Side-chain changes in a minibinder against a Dokdonia STAS/SEC14 domain-containing protein

A binder at this site had to cover hydrophobic side chains lying among polar groups, and burying a polar group costs energy unless a new partner replaces its water. The target was a STAS/SEC14 domain-containing protein from Dokdonia, and the binder was a 73-residue minibinder. All structures and outcomes here were computed, not measured.

Target sequence: MKITKEFEFGKIHIEDNIVIGVMNEGSHIDPLSNRLLLSYCEEIFEKKPFAYLSYRKNSYSVDPTVYIDAANHYGLKAIAVVSQNSLSETNVAIEKQFFNQPFEIFKTTDEAKNWLTQVLI

Starting binder: MSEEAVKRVLALLEEPRKKYRDFIRKLGFEIDDFIEGLIRLFFSGVENPTEEQIKEAARLVEKVLRILEEQNQ

Predicted complex (target, then binder):
């Protein structure tokens, strides 16, 4: 299954049970943006589990409380982050405080997808 | 966000820094390092924030610290 969906704040690409998101340059991801993204995922996956791959190509800001809402979502089981420019262990350690399910950072999308596939089994 | 901008946000947070320090230490962080990390997350890619952005960053940091403490009760 391969789907592409555009939002005002970014774009997602769905491959099987992995949602790959790229946020637009300069956007701010807040509870409203998160709800729109999750609602679309609910439409596609219904009650099936899925994972999110945050492909951080652009500069954008995030209200980290969105991870709390995501962690409580019945279908979202893991988050992987892919960043090419700046892998800060401090930033990831902080983000993990808000998401109490599997959350890891990777340098490539291939590594992230492999990890997400293992976590979802 | 520049070091000067981070210092300006921290200056607005004197009381929250005292209030949440012990809680944040229990998570394994020093309060000022944790706040700096939050600021950099909130304003990734914003080098020269406006005065309104600095005030908003301070408000968001305090909100996040409160919510995080409540979630860990």
């Amino acid at each position: 299954m391969k789907i592409t969906k555009e939002f005002e704040f970014g774009k997602i690409h769905i491959e099987d049970n992995i949602v790959i998101g790229v946020m637009n340059e300069g956007s701010h991801i807040d509870p409203l943006s998160n709800r729109l993204l999750l609602s679309y995922c609910e439409e596609i996956f219904e009650k099936k589990p899925f994972a999110y791959l945050s492909y951080r190509k652009n500069s954008y800001s995030v209200d980290p409380t969105v991870y709390i809402d995501a962690a409580n979502h019945y279908g979202l089981k893991a988050i992987a982050v892919v960043s090419q420019n700046s892998l800060s262990e401090t930033n990831v350690a902080i983000e993990k405080q808000f998401f109490n399910q599997p959350f890891e950072i990777f340098k490539t999308t291939d590594e992230a997808k492999n990890w997400l596939t293992q976590v979802l089994i | 966000m520049s070091e000067e901008a981070v210092k300006r946000v921290l200056a607005l947070l004197e009381e929250p820094r005292k209030k949440y320090r012990d809680f944040i230490r229990k998570l394994g962080f020093e309060i000022d390092d944790f706040i700096e990390g939050l600021i950099r997350l909130f304003f990734s890619g914003v080098e020269n924030p406006t005065e309104e952005q600095i005030k908003e960053a301070a408000r968001l940091v305090e909100k996040v610290l409160r919510i995080l403490e409540e979630q860990n009760q």

The binder's Phe29, Phe34, Leu38, Val64 and Leu68 covered a helical stretch of the target bearing Ile94, Gln97 and Phe98, while its Leu41, Phe42 and Ser44 met the target loop around Ser61. Every mutation was in the binder, and each mutant was compared with the reference, the best design up to that point.

With Gly37→Asn swapped in, the design ended up a weaker predicted binder. Gly37, in helix 2, had only grazed the target's Asn91 and Ile94, and the mutant could not be placed reliably. Glycine may have allowed a close approach that a side chain obstructed.

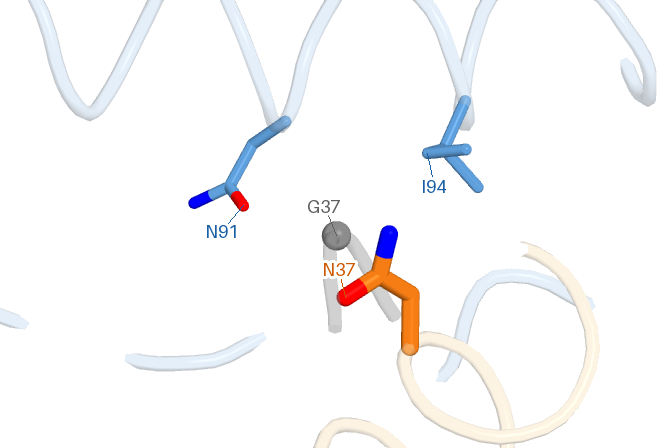
Gly37→Asn, with the old residue gray, the new one orange and the target's Asn91 and Ile94 blue. In every panel, a dashed line is a polar contact in that particular model; the text goes by what most predictions agree on, which may be fewer bonds.

What Phe34→Val/Leu41→Tyr/Leu68→Tyr did to predicted binding was reduce it. Phe34 and Leu68 had both rested against the target's Gln97, while Leu41 had made a backbone hydrogen bond to its Val62. With one hydrophobic residue shrunk, the others enlarged and no trustworthy complex to inspect, no single mutation could be blamed.

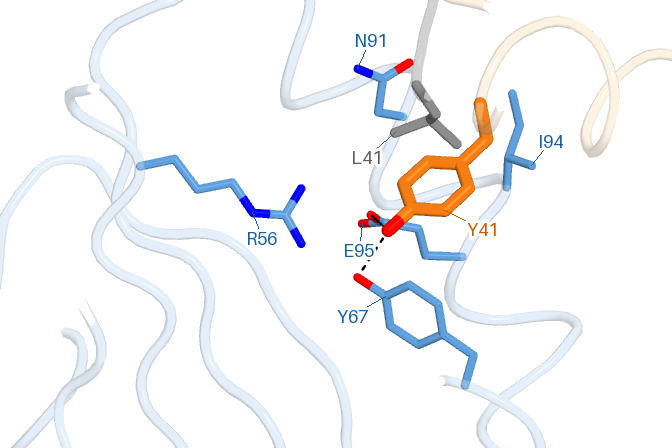
Leu41→Tyr among the target's Arg56, Tyr67, Asn91, Ile94 and Glu95.

Once Phe34→Tyr was made, the binder was expected to grip more loosely than the reference. This helix 2 ring had lain against the target's Ile94 and Gln97. The mutant's placement was uncertain, but tyrosine adds only a hydroxyl, which perhaps lacked room or a hydrogen-bonding partner.

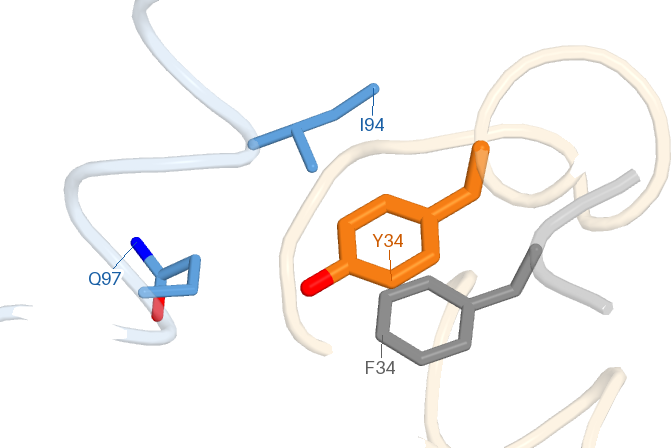
Phe34→Tyr beside the target's Ile94 and Gln97.

The Gln71→Ala mutant was predicted to bind far more tightly, and became the reference. Both residues, in helix 3, touched the target's Ile68. Elsewhere, binder Leu41 gained packing against the target's Val62 and Pro64, and binder Ser44 against its Ser61. Removing an amide from beside a hydrophobic residue may have let the binder seat better.

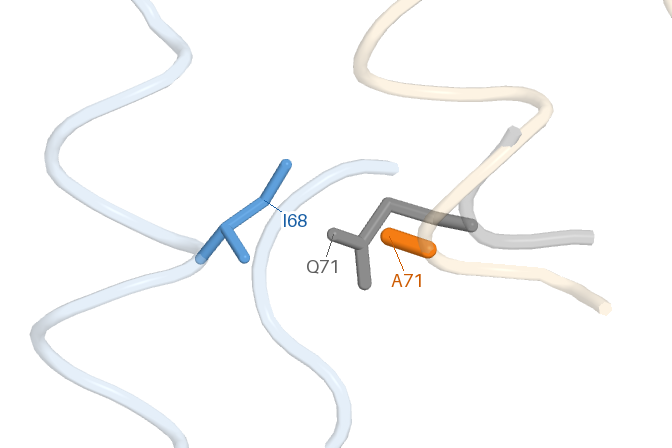
Gln71→Ala beside the target's Ile68.

Swapping in Arg40→Leu left predicted binding about the same, and the reference stood. The helix 2 arginine had only brushed the target's Thr90 and Asn91, and leucine found no lasting contact, so apparently little was lost or gained.

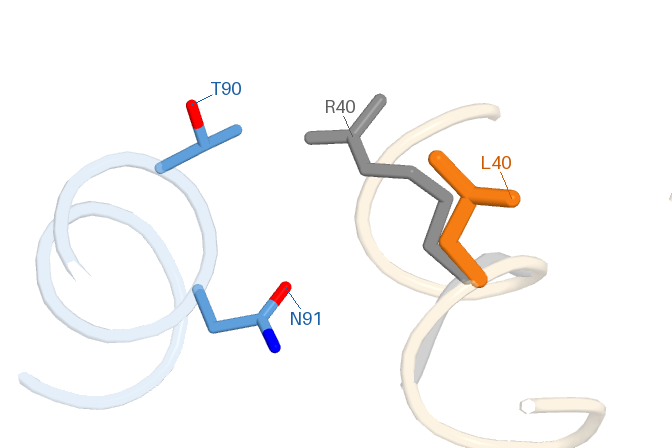
Arg40→Leu with the target's Thr90 and Asn91.

The effect of Phe42→Tyr/Ser44→Pro/Ile67→Lys on computed binding was a large improvement, and all three were carried forward. Tyr42, in helix 2, kept the ring's packing on the target's Asp63 and Pro64, reached its His28, and formed a hydrogen bond to its Asp63 and a backbone one to its Ser61. Pro44 touched the target's Tyr60 as well as Ser61, and may have stiffened the binder's loop. Lys67, like isoleucine, leaned on the target's Thr65. The credit could not be divided among them.

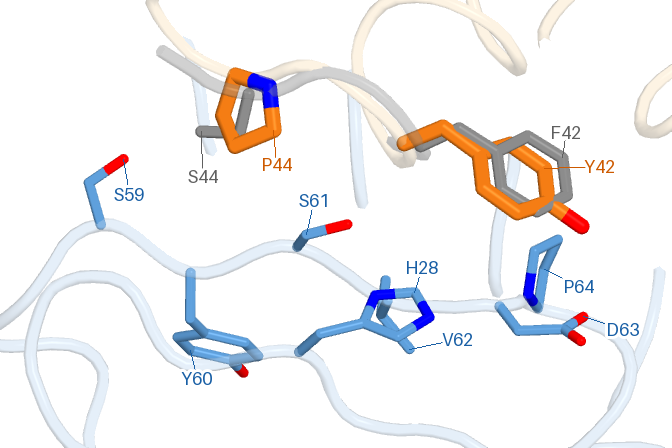
Phe42→Tyr and Ser44→Pro with the target's His28 and Ser59 through Pro64.

Once Phe34→Asp/Pro44→Thr/Lys63→His was made, the modelled grip was far looser, with no dependable bound structure. In the reference, Phe34 had contacted the target's Ile94, Gln97 and Phe98, Pro44 had covered its Tyr60 and Ser61, and Lys63 had formed a salt bridge with its Asp63. Burying aspartate's charge was a plausible cost, though any of the mutations could have contributed.

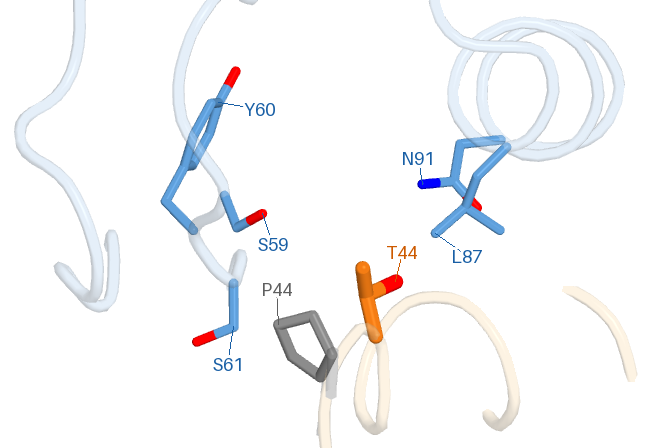
Pro44→Thr with the target's Ser59, Tyr60, Ser61, Leu87 and Asn91.

The Arg40→Asn mutant was expected to bind about as well as the reference, and was not kept. Arginine by now hydrogen-bonded to the target's Asn91, which the shorter asparagine hardly reached. Binder Tyr42 also lost its backbone bond to the target's Ser61, suggesting that neither bond mattered much.

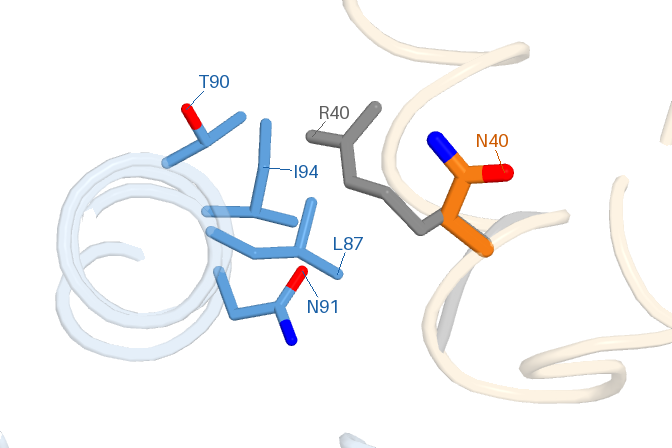
Arg40→Asn near the target's Leu87, Thr90, Asn91 and Ile94.

With Leu41→Ser swapped in, the design became a far weaker predicted binder and had no reliable placement. Besides making its backbone bond, this helix 2 leucine had nestled among the target's Val62, Pro64, Asn91, Ile94 and Glu95. Serine offers the same backbone groups, so the loss probably came from leaving that pocket unfilled.

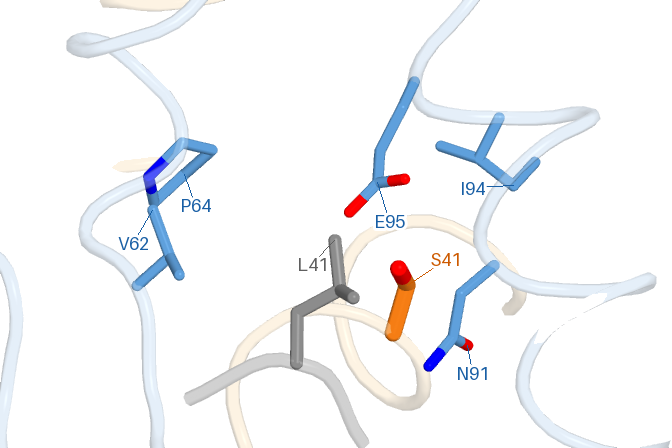
Leu41→Ser among the target's Val62, Pro64, Asn91, Ile94 and Glu95.

What Leu27→Arg/Val64→Ala did to predicted binding was improve it, and this mutant became the reference. In helix 1, Leu27 had scarcely reached the target's Gln97, whereas arginine, a long hydrogen-bond donor, engaged both its side chain and backbone. In helix 3, Ala64 retained valine's contact with the target's Phe98 but gave up its Pro64 and Thr65. Binder Leu38 and Leu68 gained packing on the target's Ile94 and Gln97 respectively, while binder Tyr42 lost its backbone bond to target Ser61. Neither mutation was tested alone.

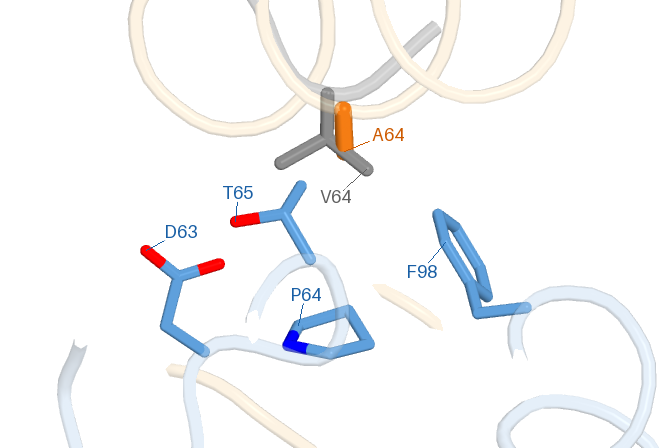
Val64→Ala with the target's Asp63, Pro64, Thr65 and Phe98.

After Lys26→Arg/Arg27→Leu/Lys63→Glu, the binder was expected to grip about as tightly as the reference, which stayed. Position 26 made no steady contact either way, and Glu63 lost lysine's now faint touch on the target's Asp63. Leu27 surrendered the hydrogen bonds to target Gln97, which cautioned against crediting them alone for the preceding gain.

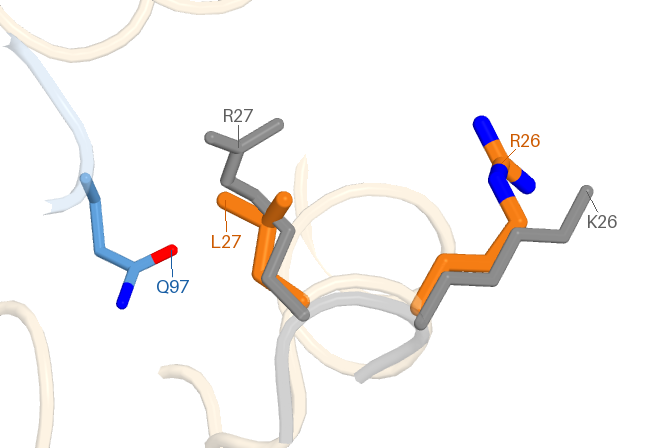
Arg27→Leu and Lys26→Arg with the target's Gln97.

The Arg27→Met/Arg40→Asn/Ala71→Lys mutant was predicted to bind roughly as well as the reference, and was set aside. Met27 and Asn40 traded hydrogen bonds for packing on the target's Gln97 and a light touch on its Asn91. Lys71 stretched across the target's Ile68, Phe98 and Asn100, so small size alone seemed not to explain alanine's earlier advantage over glutamine.

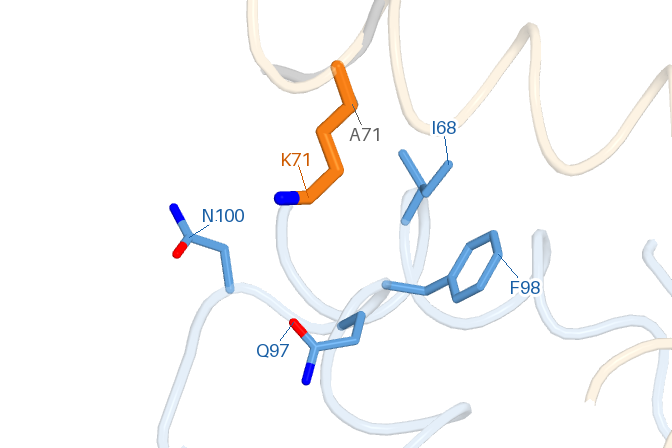
Ala71→Lys with the target's Ile68, Gln97, Phe98 and Asn100.

Swapping in Arg40→Leu/Tyr42→His gave modelled binding much like that of the reference, which was retained. Leu40 exchanged the bond to the target's Asn91 for contact with its Leu87. His42 stayed against the target's Pro64 but let go of its Asp63. Either those hydrogen bonds were dispensable or the new packing offset their loss.

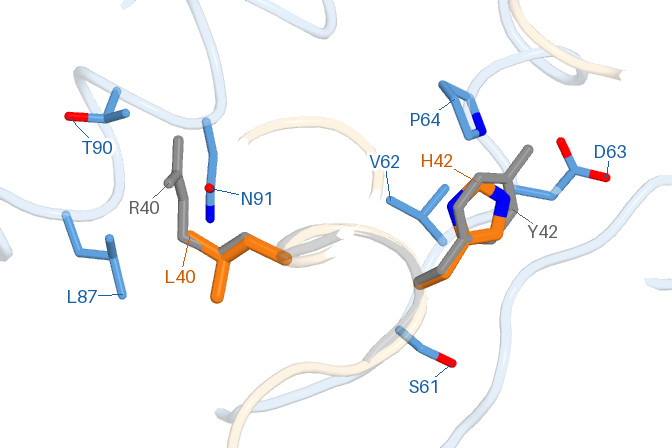
Tyr42→His and Arg40→Leu with the target's Asp63, Pro64, Leu87 and Asn91.

Arg27→Lys/Arg40→Asn/Arg66→Lys did essentially nothing to computed binding and was not adopted. Lys27 lay against the target's Gln97 without hydrogen bonding, Asn40 skimmed its Asn91, and position 66 had no steady partner with either residue. Binder Leu68 also slipped off Gln97. These arginines appeared replaceable.

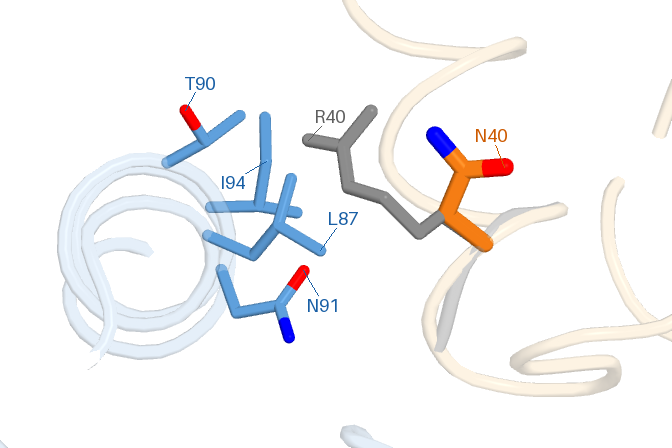
Arg40→Asn with the target's Leu87, Thr90, Asn91 and Ile94.

Once Leu41→Gln/Tyr42→Met/Lys67→Leu was made, the predicted grip was far looser. Gln41 preserved the backbone bond to the target's Val62 and added a hydrogen bond to its Tyr67, but packed only against its Asn91. Met42 held the target's Pro64 but not its Asp63, and Leu67 reached its Ile68 as binder Ala71 lost that contact. Poorer hydrophobic filling at position 41 would agree with the serine result, though it was not isolated here.

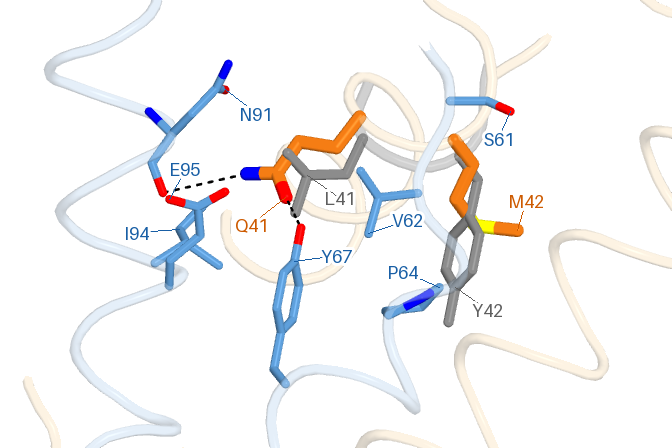
Leu41→Gln and Tyr42→Met with the target's Val62, Pro64, Tyr67 and Asn91.

The Arg40→His/Lys67→Asn mutant was expected to bind about as well as the reference, and did not replace it. His40 lost the bond to the target's Asn91, while Asn67 maintained helix 3's contact with its Thr65. Neither position seemed to need a positive charge.

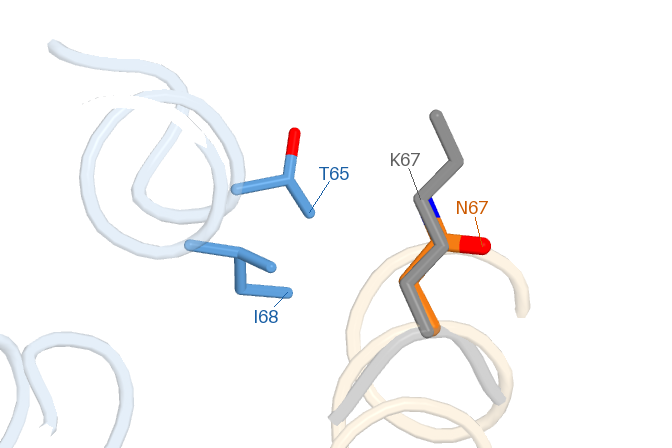
Lys67→Asn beside the target's Thr65 and Ile68.

With Leu68→Ile swapped in, predicted binding ended up about level, leaving the reference in place. Both isomers packed from helix 3 against the target's Gln97 and Phe98, suggesting that this surface accepted either branching pattern.

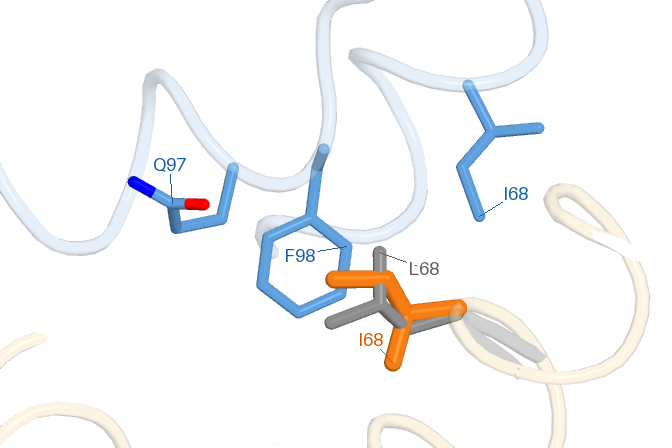
Leu68→Ile with the target's Ile68, Gln97 and Phe98.

The effect of Leu38→Phe/Pro44→Trp on modelled binding was a large reduction. In helix 2, Phe38 still met the target's Phe98 but left its Ile94 for its Pro64 and Thr65. Trp44 extended the loop's contacts to target Ser59. Binder Tyr42 gained the target's His28 but lost its Pro64 and the bond to its Asp63, and binder Lys67 shifted from target Thr65 to Ile68. One or both larger rings probably pushed the interface out of register.

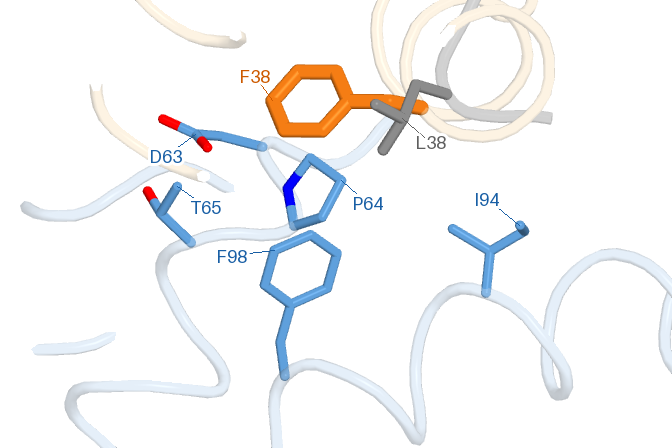
Leu38→Phe among the target's Asp63, Pro64, Thr65, Ile94 and Phe98.

After Gly37→Gln/Leu41→Tyr/Leu68→Phe, the binder was predicted to grip far more loosely. Gln37 now pressed on the target's Ile94. Tyr41 hydrogen-bonded to the target's Glu95 but lost its Ile94 and the backbone bond to its Val62, while Phe68 kept leucine's partners. Binder Phe29 came away from target Ala93 and Ile94, and binder Tyr42 lost its bond to target Asp63. Added bulk may have wedged the surfaces apart.

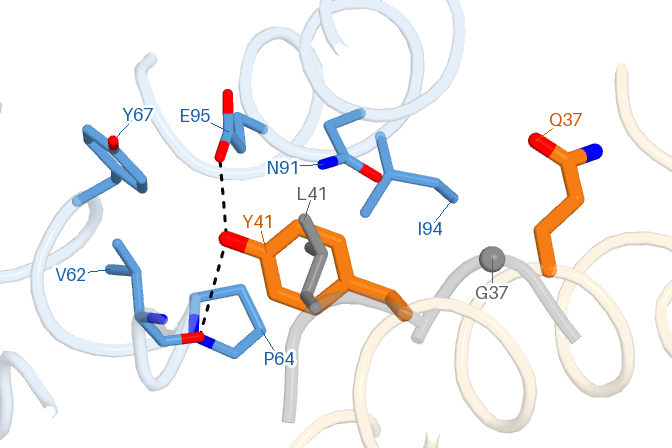
Leu41→Tyr and Gly37→Gln with the target's Val62, Pro64, Asn91, Ile94 and Glu95.

The best design overall carried Leu27→Arg/Phe42→Tyr/Ser44→Pro/Val64→Ala/Ile67→Lys/Gln71→Ala. It was predicted to bind far better than the start, with a confidently modelled interface.

Final binder: MSEEAVKRVLALLEEPRKKYRDFIRKRGFEIDDFIEGLIRLYFPGVENPTEEQIKEAARLVEKALRKLEEANQ

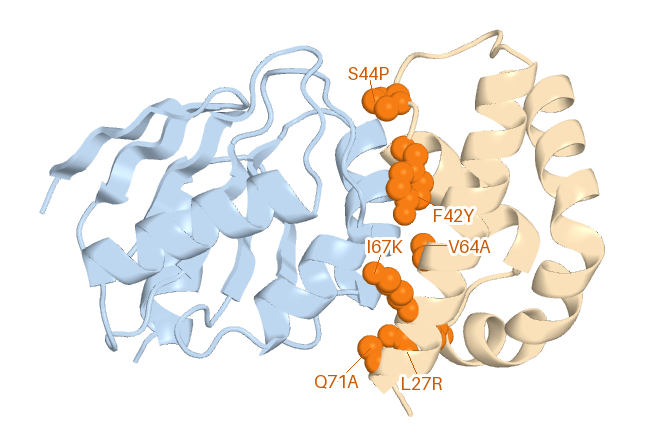
The final complex, with the target pale blue, the binder pale orange and side chains that differ from the start as orange spheres.

The predictions favored a closely fitted hydrophobic core on the binder's helix 2: Leu41 between the target's Val62 loop and Ile94 helix, Phe34 and Leu38 against its Ile94 and Phe98, and glycine at binder position 37. Single mutations supported this at positions 34, 37 and 41. Around the core, they favored alanine over glutamine at binder position 71 and, as groups, Tyr42/Pro44/Lys67 along the target's Tyr60 to Thr65 and Arg27/Ala64 beside its Gln97 and Phe98. Binder positions 27 and 40 tolerated varied side chains, and 68 took leucine or isoleucine. The changes to avoid were polar groups at binder positions 34 and 41 and probably extra bulk at 37, 38 or 44, even when they brought new contacts.